Changing a minibinder against a Sporomusaceae phage protein

The target is a phage protein from Sporomusaceae, or possibly one domain of it: MELDELKQFLKVDGTDLDVVLTGYQAAAEAYLLNTGIAKDYTNALYKTLVTIFCGVLLENPTLLEVKGGIDSIGITFNALVAQLRLSQVTT

The starting binder is: MSEEISELIKEMKKILKEIISLILRLLAEEKKPNPDSKESRKRRRSLLRKLIKKVLEFIKVVIKLEEES

This is the structural model for those sequences.
């Protein structure tokens, strides 16, 4: 996903957060791949999940510092992906 | 102790249903033939903001549940 597109969705102005957002996006991609979901920005659900991941960390950067915080984010996104697959398996 | 875990699980299920509903609405908006319109972009951003808040609520409950284990 283009950084400018991500910034538009999250309503981020300026360039102060560019390195941070690039890092959050890379972390989201790595996490989703580790759960079995390959990078695919032509898929609207994949794009949405990455955008949510980045938005949550932007609003709560301390989650990266809390013991178990990163794991809890992963558990959350696993639950979301599993539920969405069950509700939309017809594609 | 057991009661507290049960309440956290109920809260997680409730929040998860709300998140799924928001994601489905967002995906439906993105599938429309006019995704570049100002109206569509405003609706998607509004849904996304709500979605981020709900996902954060879910994560906080997950953290609490892990602390209880």

Nothing here is measured: the structures are computed, and the binding changes reflect how a prediction model judges each variant's interface.

1. Q: What does L48F, in the binder's second helix, do to the starting design?
A: It is predicted to be neutral, so the starting design stays. L48 lies against target F9 and T51. Phenylalanine keeps the position hydrophobic, but the variant cannot be placed reliably on the target, so its new contacts are unknown.

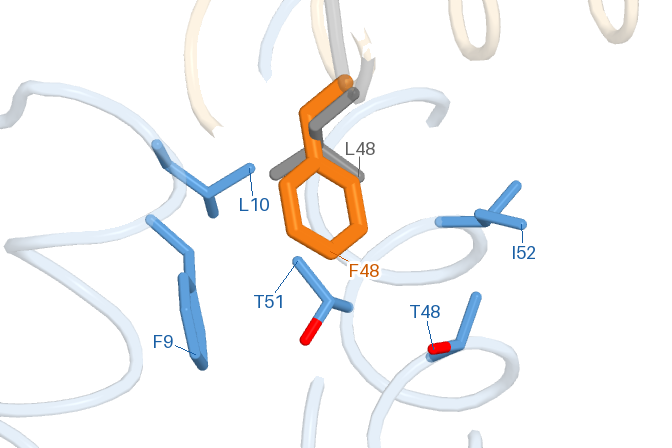
Binder L48F near target F9, T51 and I52, with the old side chain gray, the new one orange and target residues blue. The close-ups each come from a single predicted structure, whose polar contacts are dashed; the discussion ignores those that don't recur across predictions.

2. Q: How does I52Y, a turn further along that helix, compare with the starting design?
A: The prediction is deleterious, and the change is dropped. Binder I52 rests on target G55 and V56. Glycine lets a neighboring helix come close, which may leave little room for a tyrosine ring, though the variant's binding geometry is uncertain.

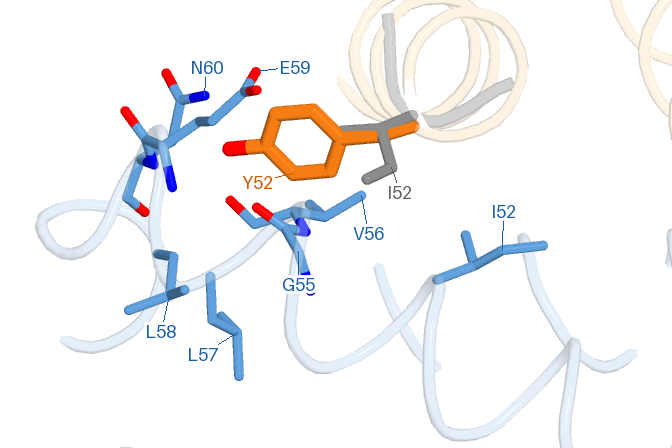
Binder I52Y near target G55 and V56, with the variant laid onto the earlier design's pose.

3. Q: What follows from R45F, which trades a positive charge in the second helix for an aromatic ring?
A: This step is predicted to be neutral and is not kept. R45 only grazes target Q8 and F9, so it may have little to lose. No dependable model shows where the ring sits.

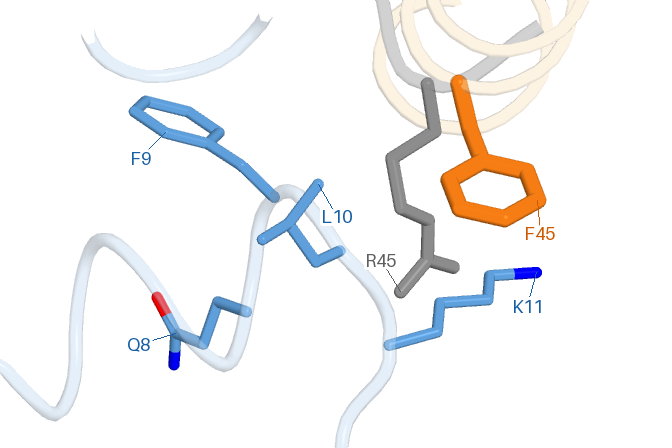
Binder R45F near target Q8, F9 and K11.

4. Q: How do the neighboring second-helix changes F58Y/I59L fare together?
A: The pair is predicted to be deleterious, and the starting design remains. F58 contacts target T76 and A79, while I59 contacts target L63 and T76. One change adds a hydroxyl and the other moves a branch, but with both made at once and no reliable placement, neither can be singled out.

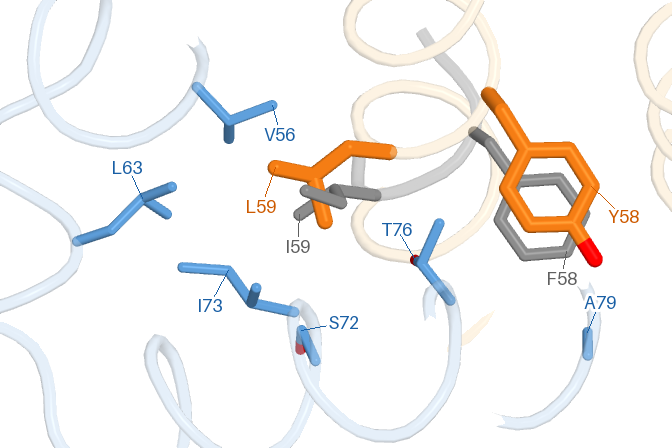
Binder F58Y/I59L near target L63, T76 and A79.

5. Q: What about L27N/I59V, with one change in each helix?
A: These are also predicted to be deleterious and are discarded. L27 covers target A44 and L45, a nonpolar patch that asparagine would be expected to suit poorly, and valine shortens the side chain facing target L63 and T76. Either could matter, and the variant's position on the target is unresolved.

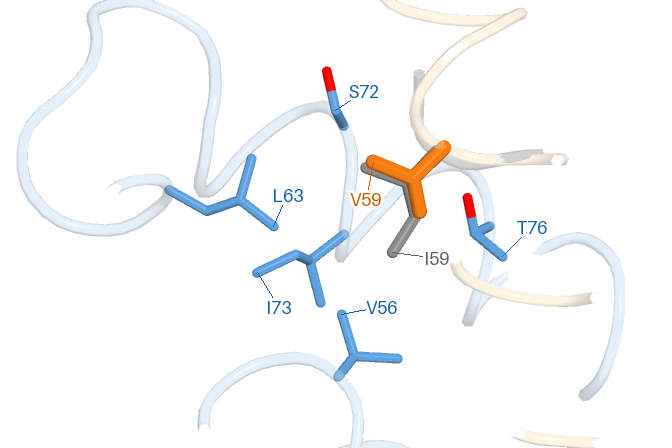
Binder I59V near target L63, S72 and T76.

6. Q: What is the effect of a smaller, branched side chain in L48V?
A: The predicted effect is neutral, leaving the starting design in place. The model is too uncertain to show whether valine keeps leucine's contacts with target F9 and T51. Together with step 1, this suggests some latitude in hydrophobic size here, at least in the starting design.

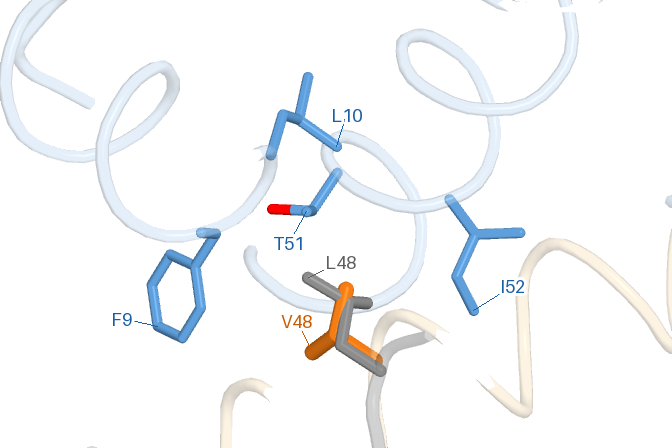
Binder L48V near target F9, T51 and I52.

7. Q: What happens when F58H puts a polar ring in the second helix?
A: It is predicted to be beneficial, and this variant becomes the best design so far. F58 lies against target T76 and A79. H58 gives up A79 but stays against T76 and forms a hydrogen bond to it, which phenylalanine's side chain cannot do. Elsewhere, binder L16 gains target A79, binder I23 gains target L80, and binder R45 meets target K11. The hydrogen bond plausibly helps seat both helices.

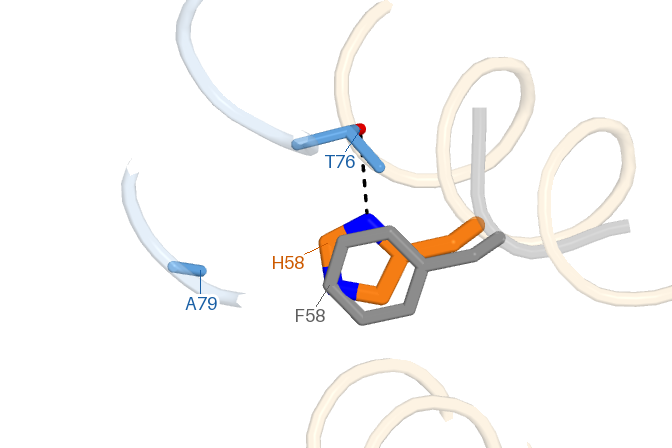
Binder F58H beside target T76 and A79.

8. Q: With H58 in place, what does I59E do next door?
A: The change is predicted to be strongly deleterious and is rejected. I59 now nestles among target L63, S72, I73 and T76. Burying a carboxylate in this uncharged, partly hydrophobic site would probably be costly, although no trustworthy structure of the variant is available to show it.

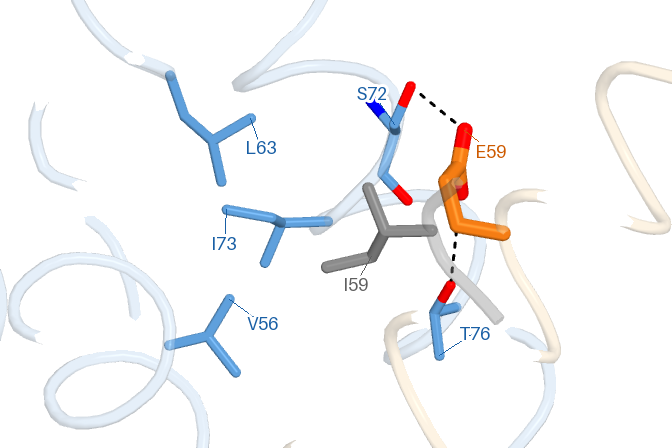
Binder I59E near target L63, S72, I73 and T76.

9. Q: How does L48A, which cuts the side chain to a methyl group, compare with the best design so far?
A: A strongly deleterious effect is predicted, so L48 stays. Alanine is probably too short to cover target F9 and T51 as leucine does, though its placement is uncertain. Valine is tolerated in step 6, on a different background, which suggests that the site needs some minimum of hydrophobic bulk.

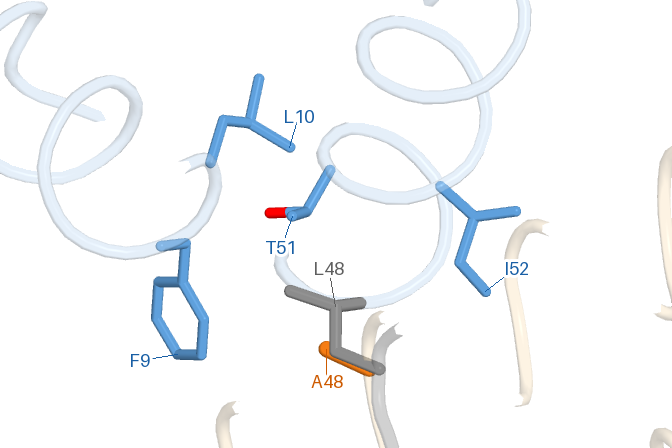
Binder L48A near target F9 and T51.

10. Q: What does I59V do as a single change to the H58 design?
A: It is predicted to be deleterious and is not carried forward. Valine keeps target S72 and I73 but no longer reaches L63 or T76. The first helix loses contacts too: binder L16 with target Q83, binder I20 with target L84, and binder I23 with target I52. Isoleucine's extra carbon seems to fill the site and steady the wider interface.

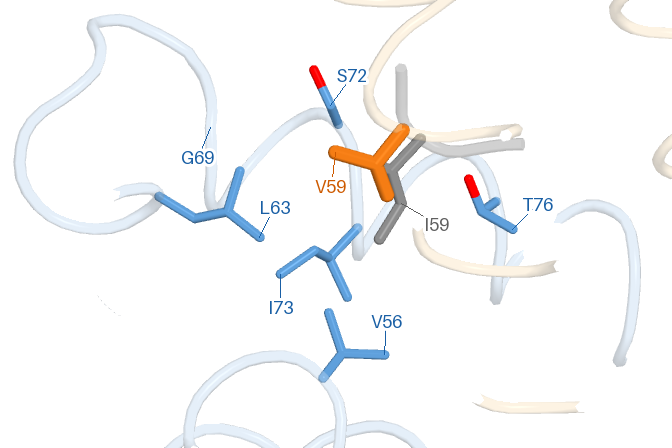
Binder I59V near target L63, S72, I73 and T76.

11. Q: What does the same shortening do in the first helix, as I20V?
A: This one is predicted to be strongly beneficial, and it joins F58H in the best design so far. V20 touches target Q83 and L84 just as I20 does, so the contacts do not explain the gain. A smaller side chain may simply fit more comfortably against this target helix.

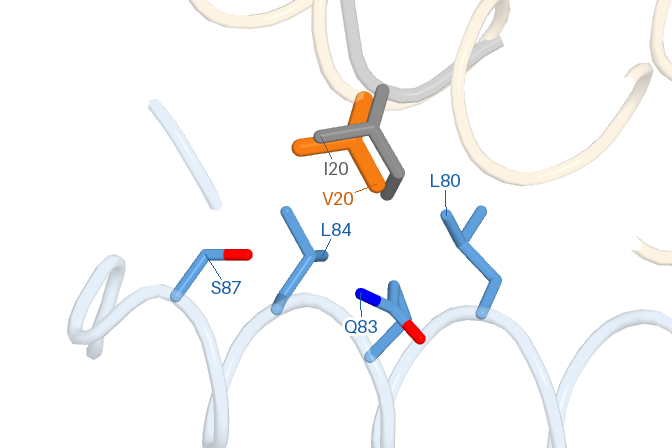
Binder I20V beside target Q83 and L84.

12. Q: How does L27V/E66M, changing the far end of each helix, fare?
A: The combination is predicted to be deleterious, and both changes are dropped. V27 retains leucine's partners, target A44 and L45. E66 by now only brushes target G68, S72 and I75, whereas M66 settles against the loop residue G68. Valine may cover its patch less well, or methionine may suit the edge poorly, but this step cannot separate them.

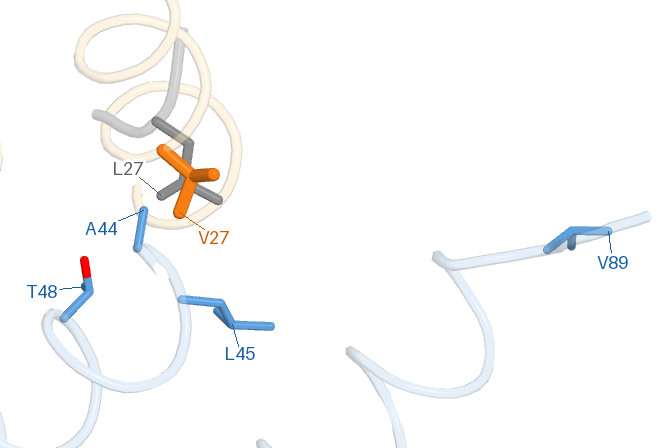
Binder L27V beside target A44 and L45.

13. Q: What comes of L16T, which puts a small hydroxyl-bearing residue in the first helix?
A: It is predicted to be strongly deleterious, so the best design so far stands. L16 spans target A79, L80 and Q83, while threonine reaches only Q83. Binder I23 also loses target L80. The likely cause is that a shorter, more polar side chain leaves this hydrophobic stretch poorly covered.

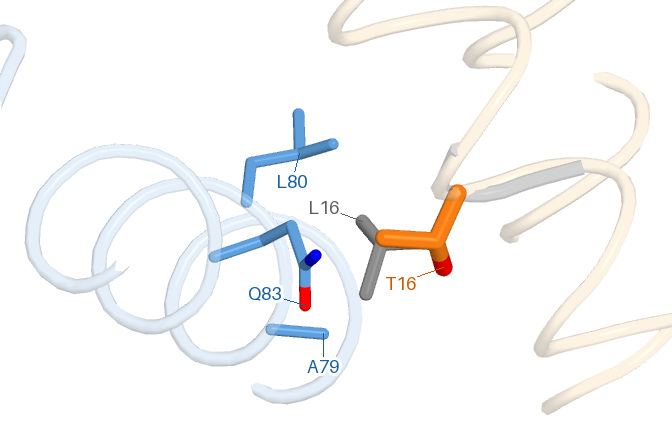
Binder L16T near target A79, L80 and Q83.

14. Q: What is the result of L48Y in the design carrying V20 and H58?
A: The result is predicted to be strongly deleterious, and leucine is retained. Tyrosine keeps target F9 and T51 and adds target T48 and I52, while binder R45 moves away from the like-charged target K11. Both look helpful, so the contacts do not account for the loss. Since phenylalanine is neutral in step 1, the hydroxyl may be at fault, but the backgrounds differ.

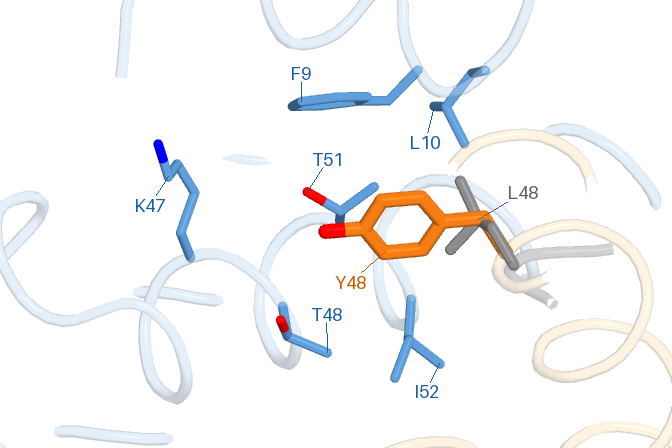
Binder L48Y among target F9, T48, T51 and I52.

15. Q: How does the second helix respond to L51K/I59M?
A: The prediction is strongly deleterious, and neither change is kept. Binder L51 contacts target I52, and binder I59 fills the site formed by target L63, S72, I73 and T76. Lysine brings a charge to a hydrophobic contact, and methionine replaces a compact branched side chain with a flexible one. Either could hurt, and the variant has no well-defined placement.

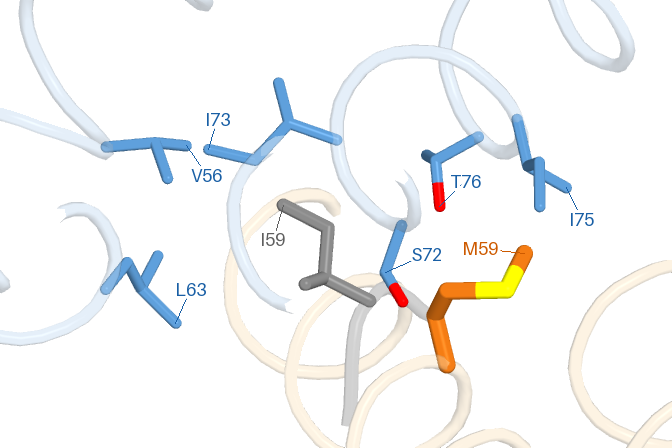
Binder I59M near target L63, S72, I73 and T76, with the variant laid onto the earlier design's pose.

16. Q: What does L16I/R45Y do, with one change in each helix?
A: The pair is predicted to be beneficial, and both enter the best design so far. I16 keeps target A79, L80 and Q83. Y45 lies against target K11 as arginine does, but without the repulsion between positive charges. Binder R49 gains a salt bridge with target E59, binder L48 trades target F9 for target I52, and binder V55 loses target F77. Charge relief is plausible, but neither change is tested alone, and R45F also removes the charge yet is neutral in the starting design.

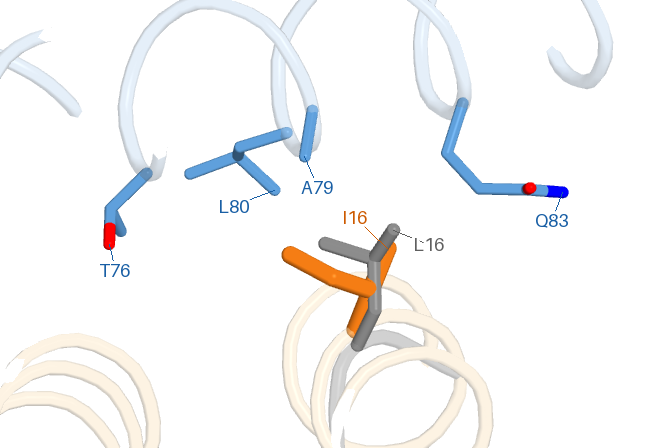
Binder L16I beside target A79, L80 and Q83.

17. Q: What is the effect of adding a carbon late in the second helix with V62I?
A: It is predicted to be deleterious and is set aside. Isoleucine touches the same target residues as valine, S72 and I75. Further away, binder V55 regains target F77 while binder L48 loses target I52. The extra bulk may nudge the helix out of its preferred position.

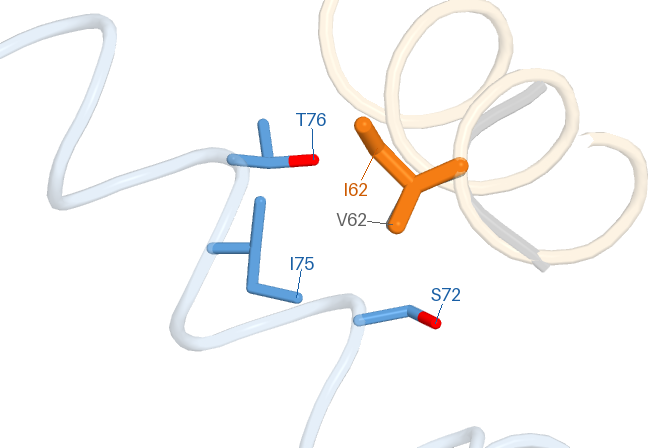
Binder V62I beside target S72 and I75.

18. Q: What about V62I/S69Q, which also changes the binder's C-terminal residue?
A: Together they are predicted to be strongly deleterious, and the best design so far is unchanged. The contacts shift as in step 17, and neither serine nor glutamine at binder position 69 holds a lasting contact with the target. The comparison points to S69Q for the extra loss, but the contacts offer no reason for it.

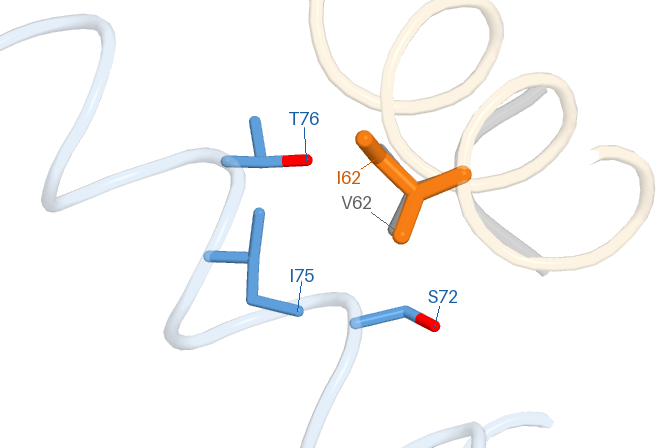
Binder V62I, from the V62I/S69Q variant, beside target S72 and I75.

19. Q: What does E66S do near the end of the second helix?
A: The change is predicted to be neutral and is not adopted. E66 hydrogen-bonds to target S72 in the starting design but now merely skims S72 and I75, and serine makes no persistent contact. This position appears to contribute little to the present interface.

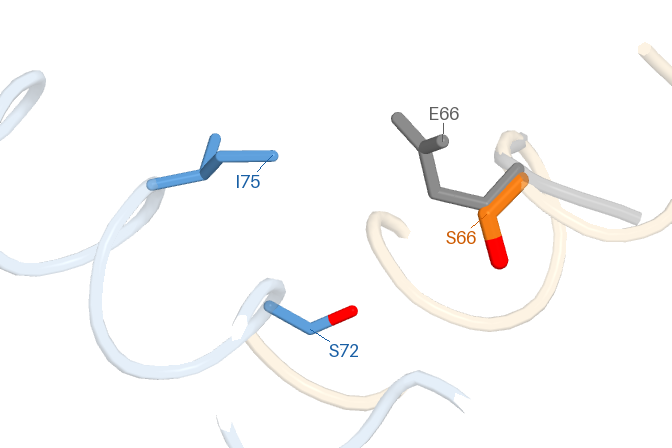
Binder E66S near target S72 and I75.

The best design overall comes from step 16 and carries L16I/I20V/R45Y/F58H. It is predicted to bind much better than the starting design, with a confidently modelled interface.

Its sequence is: MSEEISELIKEMKKIIKEIVSLILRLLAEEKKPNPDSKESRKRRYSLLRKLIKKVLEHIKVVIKLEEES

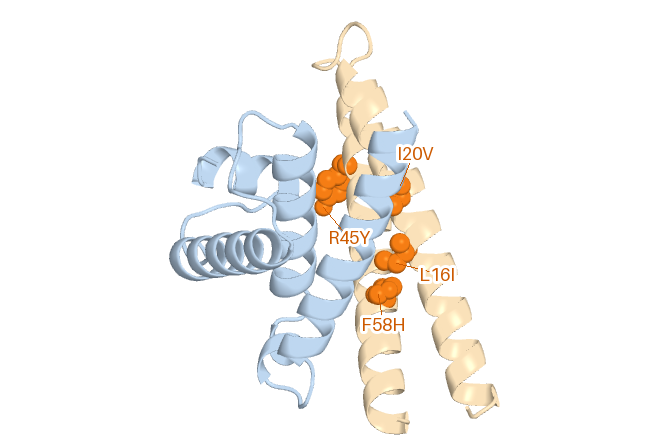
The final complex, with the target pale blue, the binder pale orange and the side chains that differ from the start shown as orange spheres.

The predictions favor a mostly hydrophobic face across two helices, with closely matched side-chain sizes. On the binder's first helix, I16, I19, V20 and I23 cover target A79, L80, Q83 and L84, and L27 covers target A44 and L45. Position 16 does well with leucine or isoleucine, and position 20 prefers valine to isoleucine. On the second helix, binder L48, L51, I52 and V55 supply aliphatic side chains for the target stretch from T51 to V56. Binder position 59 favors isoleucine against target L63, S72, I73 and T76, and position 62 favors valine against target S72 and I75.

The favored polar features are binder H58, hydrogen-bonded to target T76, and, less certainly, the salt bridge from binder R49 to target E59 and an uncharged binder Y45 beside target K11. The predictions argue against threonine at binder position 16, alanine or tyrosine at 48, tyrosine at 52, glutamate or valine at 59, and isoleucine at 62. Touching more target residues does not by itself improve predicted binding.